# Shaping a nanobody against a DUF6916 family protein

A phenylalanine on one of the target's strands sits at the centre of this site, where side chains from two of the nanobody's loops converge on its ring. The target is a DUF6916 family protein from Undibacterium, possibly just one domain of it, and the binder is a 118-residue nanobody (VHH). All structures and binding outcomes here are computed predictions, untested by experiment.

Target sequence: MLTMTLPTHPIFLTCINHIFQVQAAANNPIALKLTSVSELRESPASSPTHPIAHFSLIFESDQQEALPQQIYRFDNPTTGLFDMFIVPIGPDPVSRQMRYQAIFN

Starting nanobody: QVQLQESGGGLVQAGGSLRLSCAASGYTGIFYYMGWYRQAPGKEREFVAAINVGGSADYADSVKGRFTISRDNAKNTVYLQMNSLKPEDTAVYYCAAVDLGGGQSFYWGQGTQVTVSS

The predicted pose of the binder on its target:
Amino acid sequence: MLTMTLPTHPIFLTCINHIFQVQAAANNPIALKLTSVSELRESPASSPTHPIAHFSLIFESDQQEALPQQIYRFDNPTTGLFDMFIVPIGPDPVSRQMRYQAIFN
Amino acid sequence: QVQLQESGGGLVQAGGSLRLSCAASGYTGIFYYMGWYRQAPGKEREFVAAINVGGSADYADSVKGRFTISRDNAKNTVYLQMNSLKPEDTAVYYCAAVDLGGGQSFYWGQGTQVTVSS
Repeated sequence: MLTMTLPTHPIFLTCINHIFQVQAAANNPIALKLTSVSELRESPASSPTHPIAHFSLIFESDQQEALPQQIYRFDNPTTGLFDMFIVPIGPDPVSRQMRYQAIFN
Repeated sequence: QVQLQESGGGLVQAGGSLRLSCAASGYTGIFYYMGWYRQAPGKEREFVAAINVGGSADYADSVKGRFTISRDNAKNTVYLQMNSLKPEDTAVYYCAAVDLGGGQSFYWGQGTQVTVSS
């Protein structure tokens, strides 16, 4: 199984408002826009040799049908390909776009 | 060191049943998410079913109603009951687990072959 390194918090910061193509099961990729990158917090388990970052991402989609929580393959010109776990958290109350969260504890 | 080990694969006639198991070792917590993916020769890996720590399960449309996922949190084990098997279900089935402690860590098993003959 091919695995790819997740982008870092600084990389995600450069990608706010960028579109990520997300492979949905058996269908065309779905576009998710990165709309929010939370503040980076250092984990209590972090060390200089094993740094652990706490932050979260919010993505929005034009599509009303929610993608189920799972590991998806993301593609973006800046980050390249990577796998990331996301969960649907419901539509935004203003834009009505479906939102998804990735948590990095 | 975390390891996932699948078992229960094999050869079965169309319409038959198999039960897959995936046991985790080297991990003392409870995985947020455990699930099954499959890959047929010449195709990309596809999602089959997953279950989160709270027991909420999701299924691919192609297996809904035929497959049932369950987990035993005390044993860090996930199961896939596969009924009404079709030749199209032939694939290597991979167990996956997601740990959200310290970022996102993904763990994959080595896979177990499921072959459904007509």

Numbering is sequential along each chain and follows no antibody scheme. The central phenylalanine is the target's Phe85, which forms a hydrophobic patch with Ile71. The nanobody meets this patch with CDR1 and CDR3, while its CDR3 backbone hydrogen-bonds to the target's terminal Asn105 and its CDR2 lies beside the target's Pro68 and Gln69.

Every substitution is in the nanobody. Each mutant is made from, and compared with, the template, meaning the best design so far.

## 1. Position 32

The first substitution is tyrosine 32 to asparagine, in CDR1, where the tyrosine rests against the target's Phe85. The mutant is predicted to bind more weakly. Asn32 finds no lasting partner, and the neighbouring Tyr33 loses the target's Ile71, although the framework's Trp108 gains it. A small amide is probably a poor replacement for an aromatic ring against Phe85.

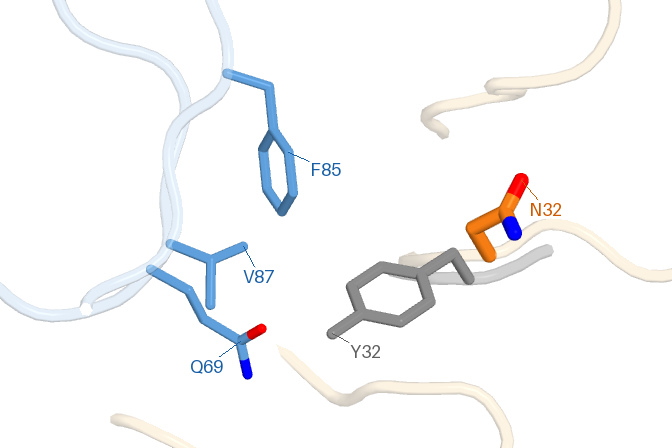
Tyrosine 32 to asparagine near the target's Gln69, Phe85 and Val87, with the old side chain gray, the new one orange and target residues blue. Dashes in these pictures mark polar contacts in a single prediction; the discussion ignores those that don't recur across predictions.

## 2. Position 98

Valine 98 to phenylalanine enlarges a CDR3 side chain that touches both Ile71 and Phe85 of the target. By the model, this mutant is far less likely to bind. It cannot be placed reliably on the target, so there are no new contacts to read. Since both residues are hydrophobic, the likely problem is size or shape.

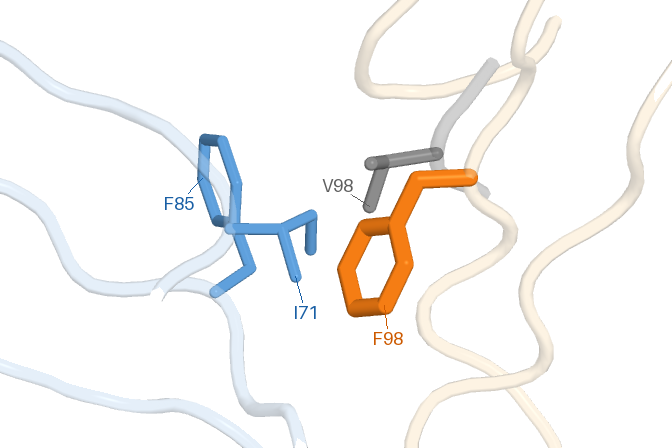
Valine 98 to phenylalanine, with the target's Ile71 and Phe85.

## 3. Position 98

Valine 98 to tyrosine puts a hydroxyl-bearing ring at the same spot against the target's Ile71 and Phe85. Predicted binding is again much weaker, and no dependable complex emerges. The two aromatic results suggest a space too tight for a ring.

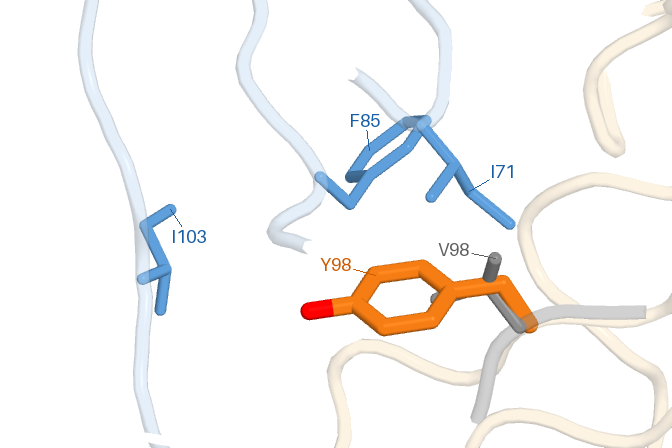
Valine 98 to tyrosine, laid onto the template's pose beside the target's Ile71, Phe85 and Ile103.

## 4. Position 103

Glycine 103 to alanine adds a methyl group where CDR3 makes a backbone-to-backbone hydrogen bond with the target's Asn105. The model rates the mutant less likely to bind, and its placement is uncertain. Glycine allows backbone angles and close approaches that alanine resists, and this loop may need them.

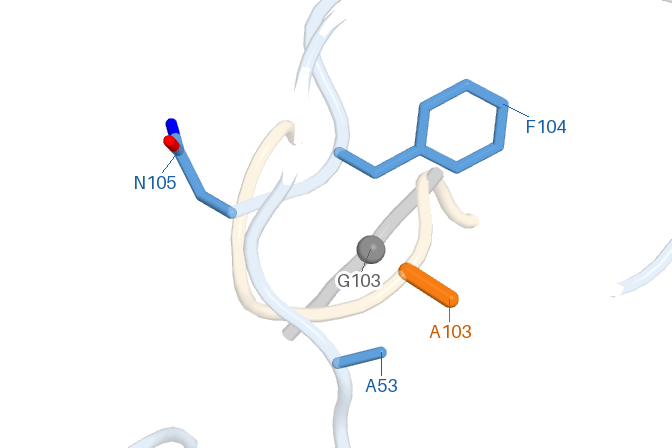
Glycine 103 to alanine, laid onto the template's pose near the target's Ala53, Phe104 and Asn105.

## 5. Positions 32, 56 and 102

This mutant combines tyrosine 32 to aspartate, serine 56 to leucine and glycine 102 to lysine. In the template, Tyr32 contacts the target's Phe85, Ser56 in CDR2 grazes its Gln69, and Gly102 in CDR3 hydrogen-bonds to its Asn105 backbone. The combination is predicted to bind more weakly and has no well-defined pose. Losing the Tyr32 ring may contribute, as in the first mutant, but the three effects cannot be separated.

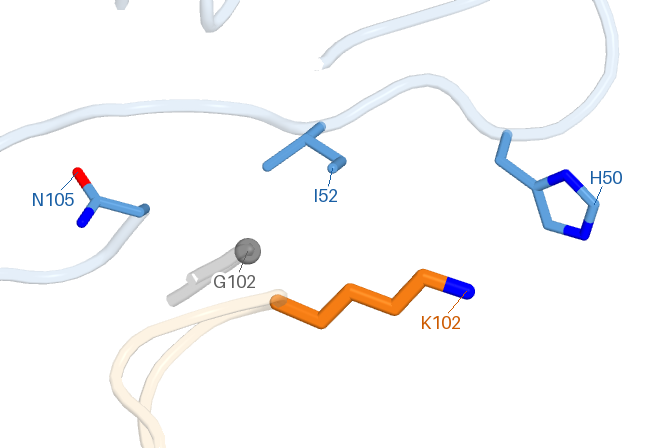
Glycine 102 to lysine, with the target's His50, Ile52 and Asn105.

## 6. Positions 33, 100 and 106

Here the substitutions are tyrosine 33 to aspartate, leucine 100 to tyrosine and phenylalanine 106 to tyrosine. Tyr33 lies against the target's Gln70, Ile71 and Phe85, and Leu100 bonds backbone to backbone with its Asn105. Phe106, in CDR3, covers the target's Ile71, Asp83, Met84 and Phe85.

The mutant is much less likely to bind, by the model, which finds no convincing arrangement. A charge at 33 against the hydrophobic patch is a plausible cost, though either new tyrosine could also be responsible.

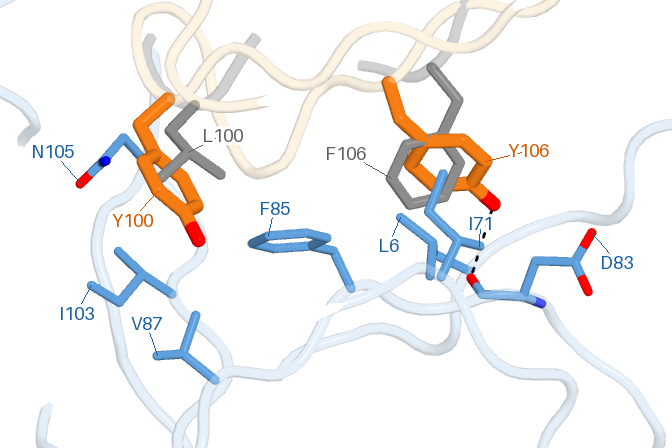
Phenylalanine 106 to tyrosine and leucine 100 to tyrosine, with target residues including Ile71, Asp83, Phe85, Ile103 and Asn105.

## 7. Position 100

Leucine 100 to asparagine makes a CDR3 residue polar at a point where its backbone bonds to the target's Asn105. Weaker binding is predicted. Asn100 keeps that bond and adds one to the backbone of the target's Ile103, and new contacts form around the target's Pro68 and Gln69. However, the nanobody's Gly103 loses its bond to Asn105, and its Gln104 comes off Phe85. The added contacts apparently do not repay the disturbance to CDR3.

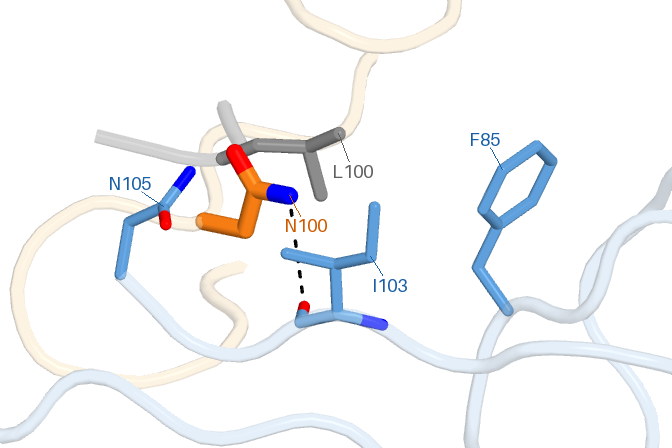
Leucine 100 to asparagine, with the target's Phe85, Ile103 and Asn105.

## 8. Positions 52, 103 and 106

Asparagine 52 to glutamine, glycine 103 to aspartate and phenylalanine 106 to tryptophan come together. Asn52, in CDR2, touches the target's Gln69, Gly103 bonds to its Asn105, and Phe106 sits on the hydrophobic patch. The mutant is predicted to bind far more weakly, without a trustworthy pose. All three residues grow, so crowding is possible, but no single substitution can be blamed.

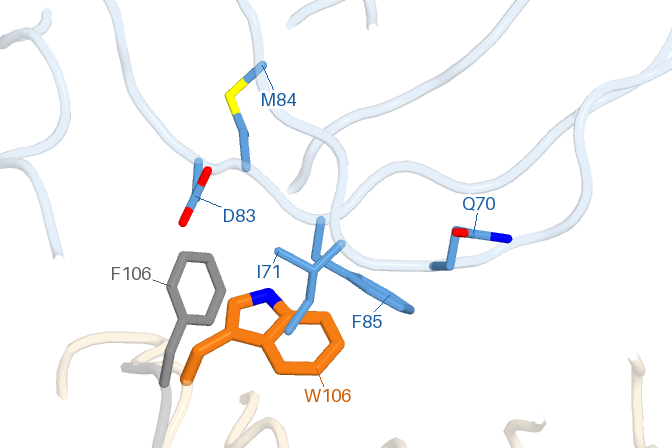
Phenylalanine 106 to tryptophan, laid onto the template's pose among the target's Gln70, Ile71, Asp83, Met84 and Phe85.

## 9. Position 101

Glycine 101 to asparagine alters a CDR3 residue that only brushes the target's Asn105. Predicted binding is about the same, and the template is kept. Asn101 makes equally light contact, which probably explains the tolerance. The framework's Arg45 is no longer close to the target's like-charged Arg73, with no evident benefit.

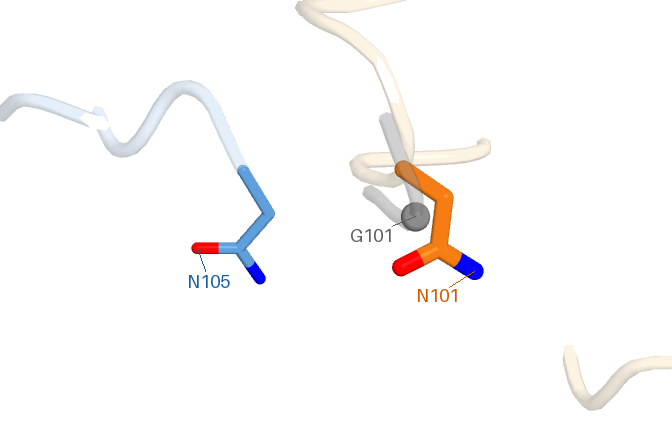
Glycine 101 to asparagine, beside the target's Asn105.

## 10. Position 56

Serine 56 to threonine adds a methyl group to a CDR2 residue just within reach of the target's Gln69. By the model, the mutant is about as likely to bind as the template, which stays in place. The Thr56 backbone now hydrogen-bonds to Gln69, but a bond at the rim may gain little over one to water.

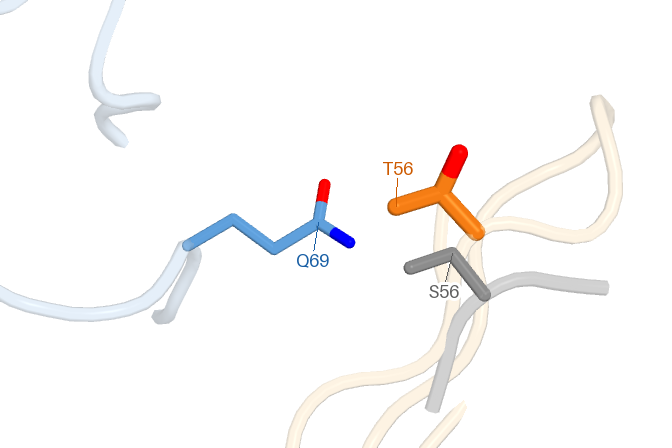
Serine 56 to threonine, beside the target's Gln69.

## 11. Position 58

Aspartate 58 to glycine removes a CDR2 side chain that leans on the target's Pro68. Binding is predicted to be much weaker, and the model cannot settle on a pose. That one contact hardly explains so large a drop. Glycine may loosen the nanobody's local backbone, or the lost charge may matter.

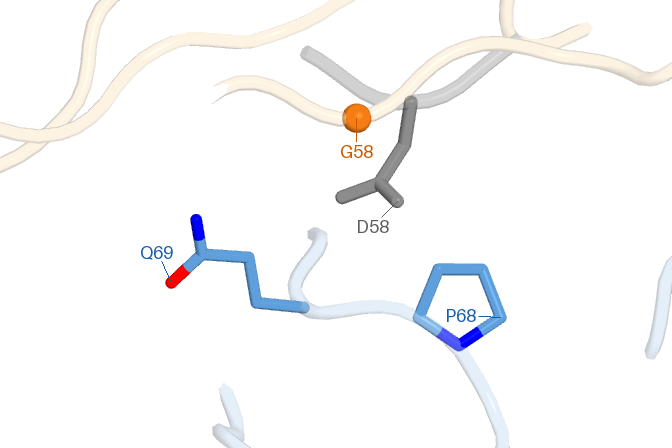
Aspartate 58 to glycine, with the target's Pro68 and Gln69.

## 12. Position 106

Phenylalanine 106 to isoleucine replaces the ring covering the target's Ile71, Asp83, Met84 and Phe85 with a smaller, branched side chain. This mutant is predicted to bind more tightly and becomes the template.

Ile106 gives up Phe85 but keeps the other three partners. The framework's Tyr37 and Trp108 now pack against the target's Ile71, while Asp58 leaves Pro68. The smaller side chain probably lets the framework settle closer around Ile71.

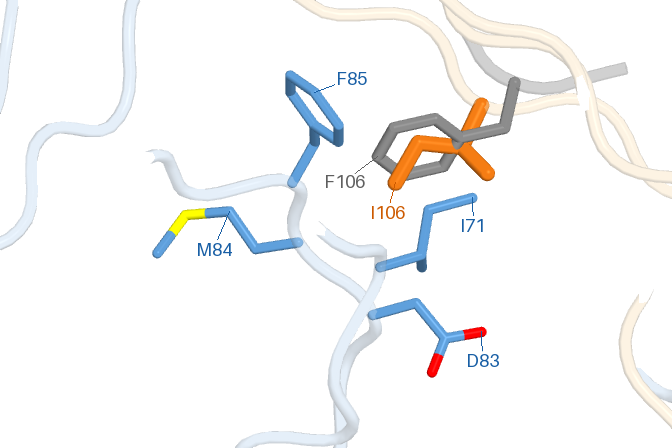
Phenylalanine 106 to isoleucine, with the target's Ile71, Asp83, Met84 and Phe85.

## 13. Position 103

Glycine 103 to alanine returns on the Ile106 template, where the glycine still bonds to the target's Asn105 backbone. Once more the mutant is less likely to bind, by the model. Ala103 loses that bond and merely skims the target's Phe104, and the neighbouring Gln104 loses its bond to the backbone of the target's Ile103. This supports the idea that glycine lets the loop line up its hydrogen bonds.

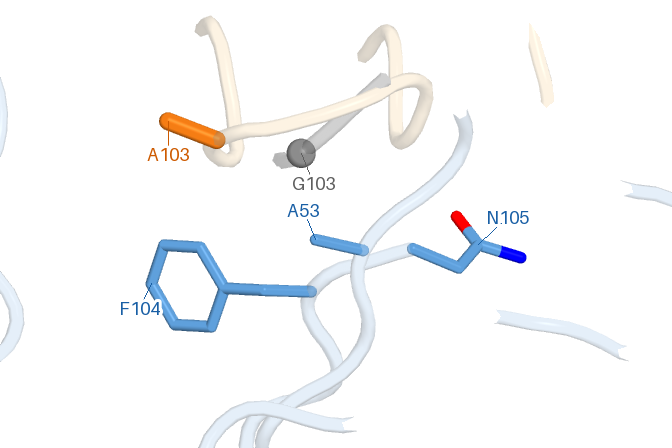
Glycine 103 to alanine, with the target's Ala53, Phe104 and Asn105.

## 14. Position 98

Valine 98 to glutamate brings a charge to the position facing the target's Ile71 and Phe85. The prediction is far weaker binding, with no reliable placement. Burying a carboxylate there is probably costly. Glutamate, phenylalanine and tyrosine all reach farther than valine, so a snug hydrophobic space would account for all three results.

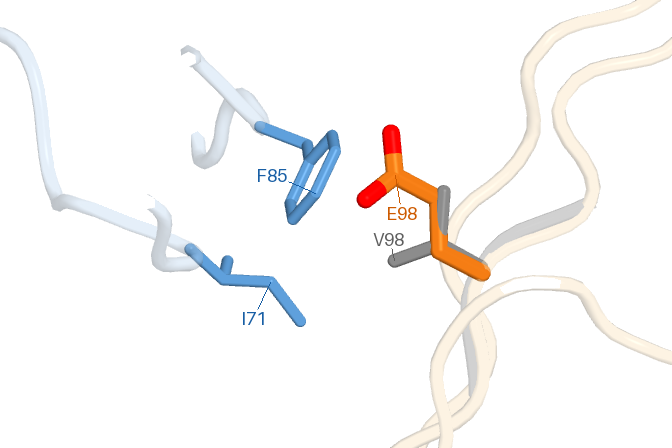
Valine 98 to glutamate, laid onto the template's pose beside the target's Ile71 and Phe85.

## 15. Position 52

Asparagine 52 to aspartate changes an amide to a carboxylate in CDR2. In the current template, Asn52 makes only glancing contact with the target's Gln69. The model finds the mutant more likely to bind, so it becomes the template, carrying both Ile106 and Asp52. The aspartate hydrogen-bonds to Gln69, probably because it offers a stronger acceptor with nearly the same shape.

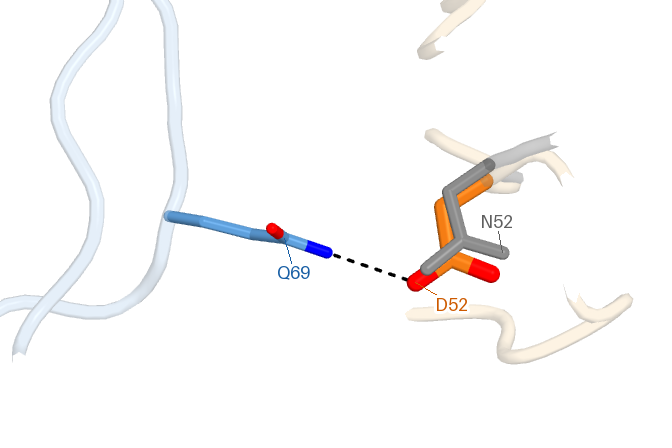
Asparagine 52 to aspartate, beside the target's Gln69.

## 16. Positions 99, 101 and 105

This mutant carries aspartate 99 to serine, glycine 101 to serine and serine 105 to histidine, all in CDR3. Asp99 and Ser105 have no steady partner on the target, and Gly101 lightly touches its His54 and Asn105.

The mutant is predicted to bind more tightly, and all three substitutions are kept. Ser99 and His105 make no steady target contact either, and Ser101 only brushes Asn105, so these contacts do not explain the gain. The loop's shape or charge may matter, but no one substitution can take the credit.

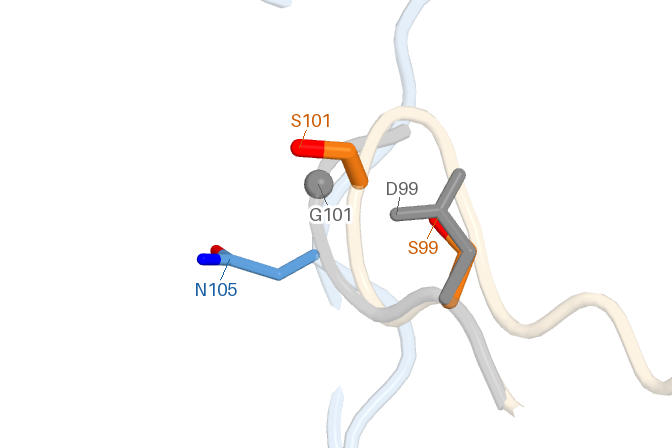
Glycine 101 to serine and aspartate 99 to serine, with the target's Asn105.

## What this target wants

The best design is that last mutant, with Asp52, Ser99, Ser101, His105 and Ile106. Its modelled interface is confident, and it is predicted to bind far more tightly than the starting nanobody.

Final nanobody: QVQLQESGGGLVQAGGSLRLSCAASGYTGIFYYMGWYRQAPGKEREFVAAIDVGGSADYADSVKGRFTISRDNAKNTVYLQMNSLKPEDTAVYYCAAVSLSGGQHIYWGQGTQVTVSS

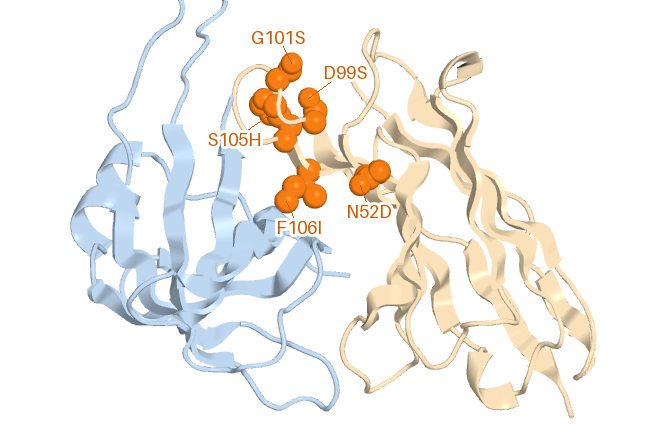
The whole final complex, with the target pale blue, the nanobody pale orange and side chains that differ from the start as orange spheres.

The predictions favor a closely fitted hydrophobic cover over the target's Ile71 and Phe85. On the nanobody, that means an aromatic ring at 32, compact valine at 98 and isoleucine over phenylalanine at 106. Tyr33 also covers both residues, though it is never changed alone. The framework, untested by substitution, adds Tyr37 and Trp108 on Ile71 and a salt bridge from Arg45 to the target's Asp83.

At the end of the target's chain, the predictions favor preserving the backbone hydrogen bonds from nanobody residues 100, 102 and 103 to Asn105, and the bonds from Gln104 to the backbone of the target's Phe85 and Ile103. Leucine suits 100 and glycine suits 103, while 101 tolerates a small polar side chain. In CDR2, they favor aspartate at 52 to meet the target's Gln69, and keeping Asp58.

The substitutions to avoid, by the model, are a ring or an acid at 98, asparagine at 32 or 100, glycine at 58, and even alanine's small side chain at 103.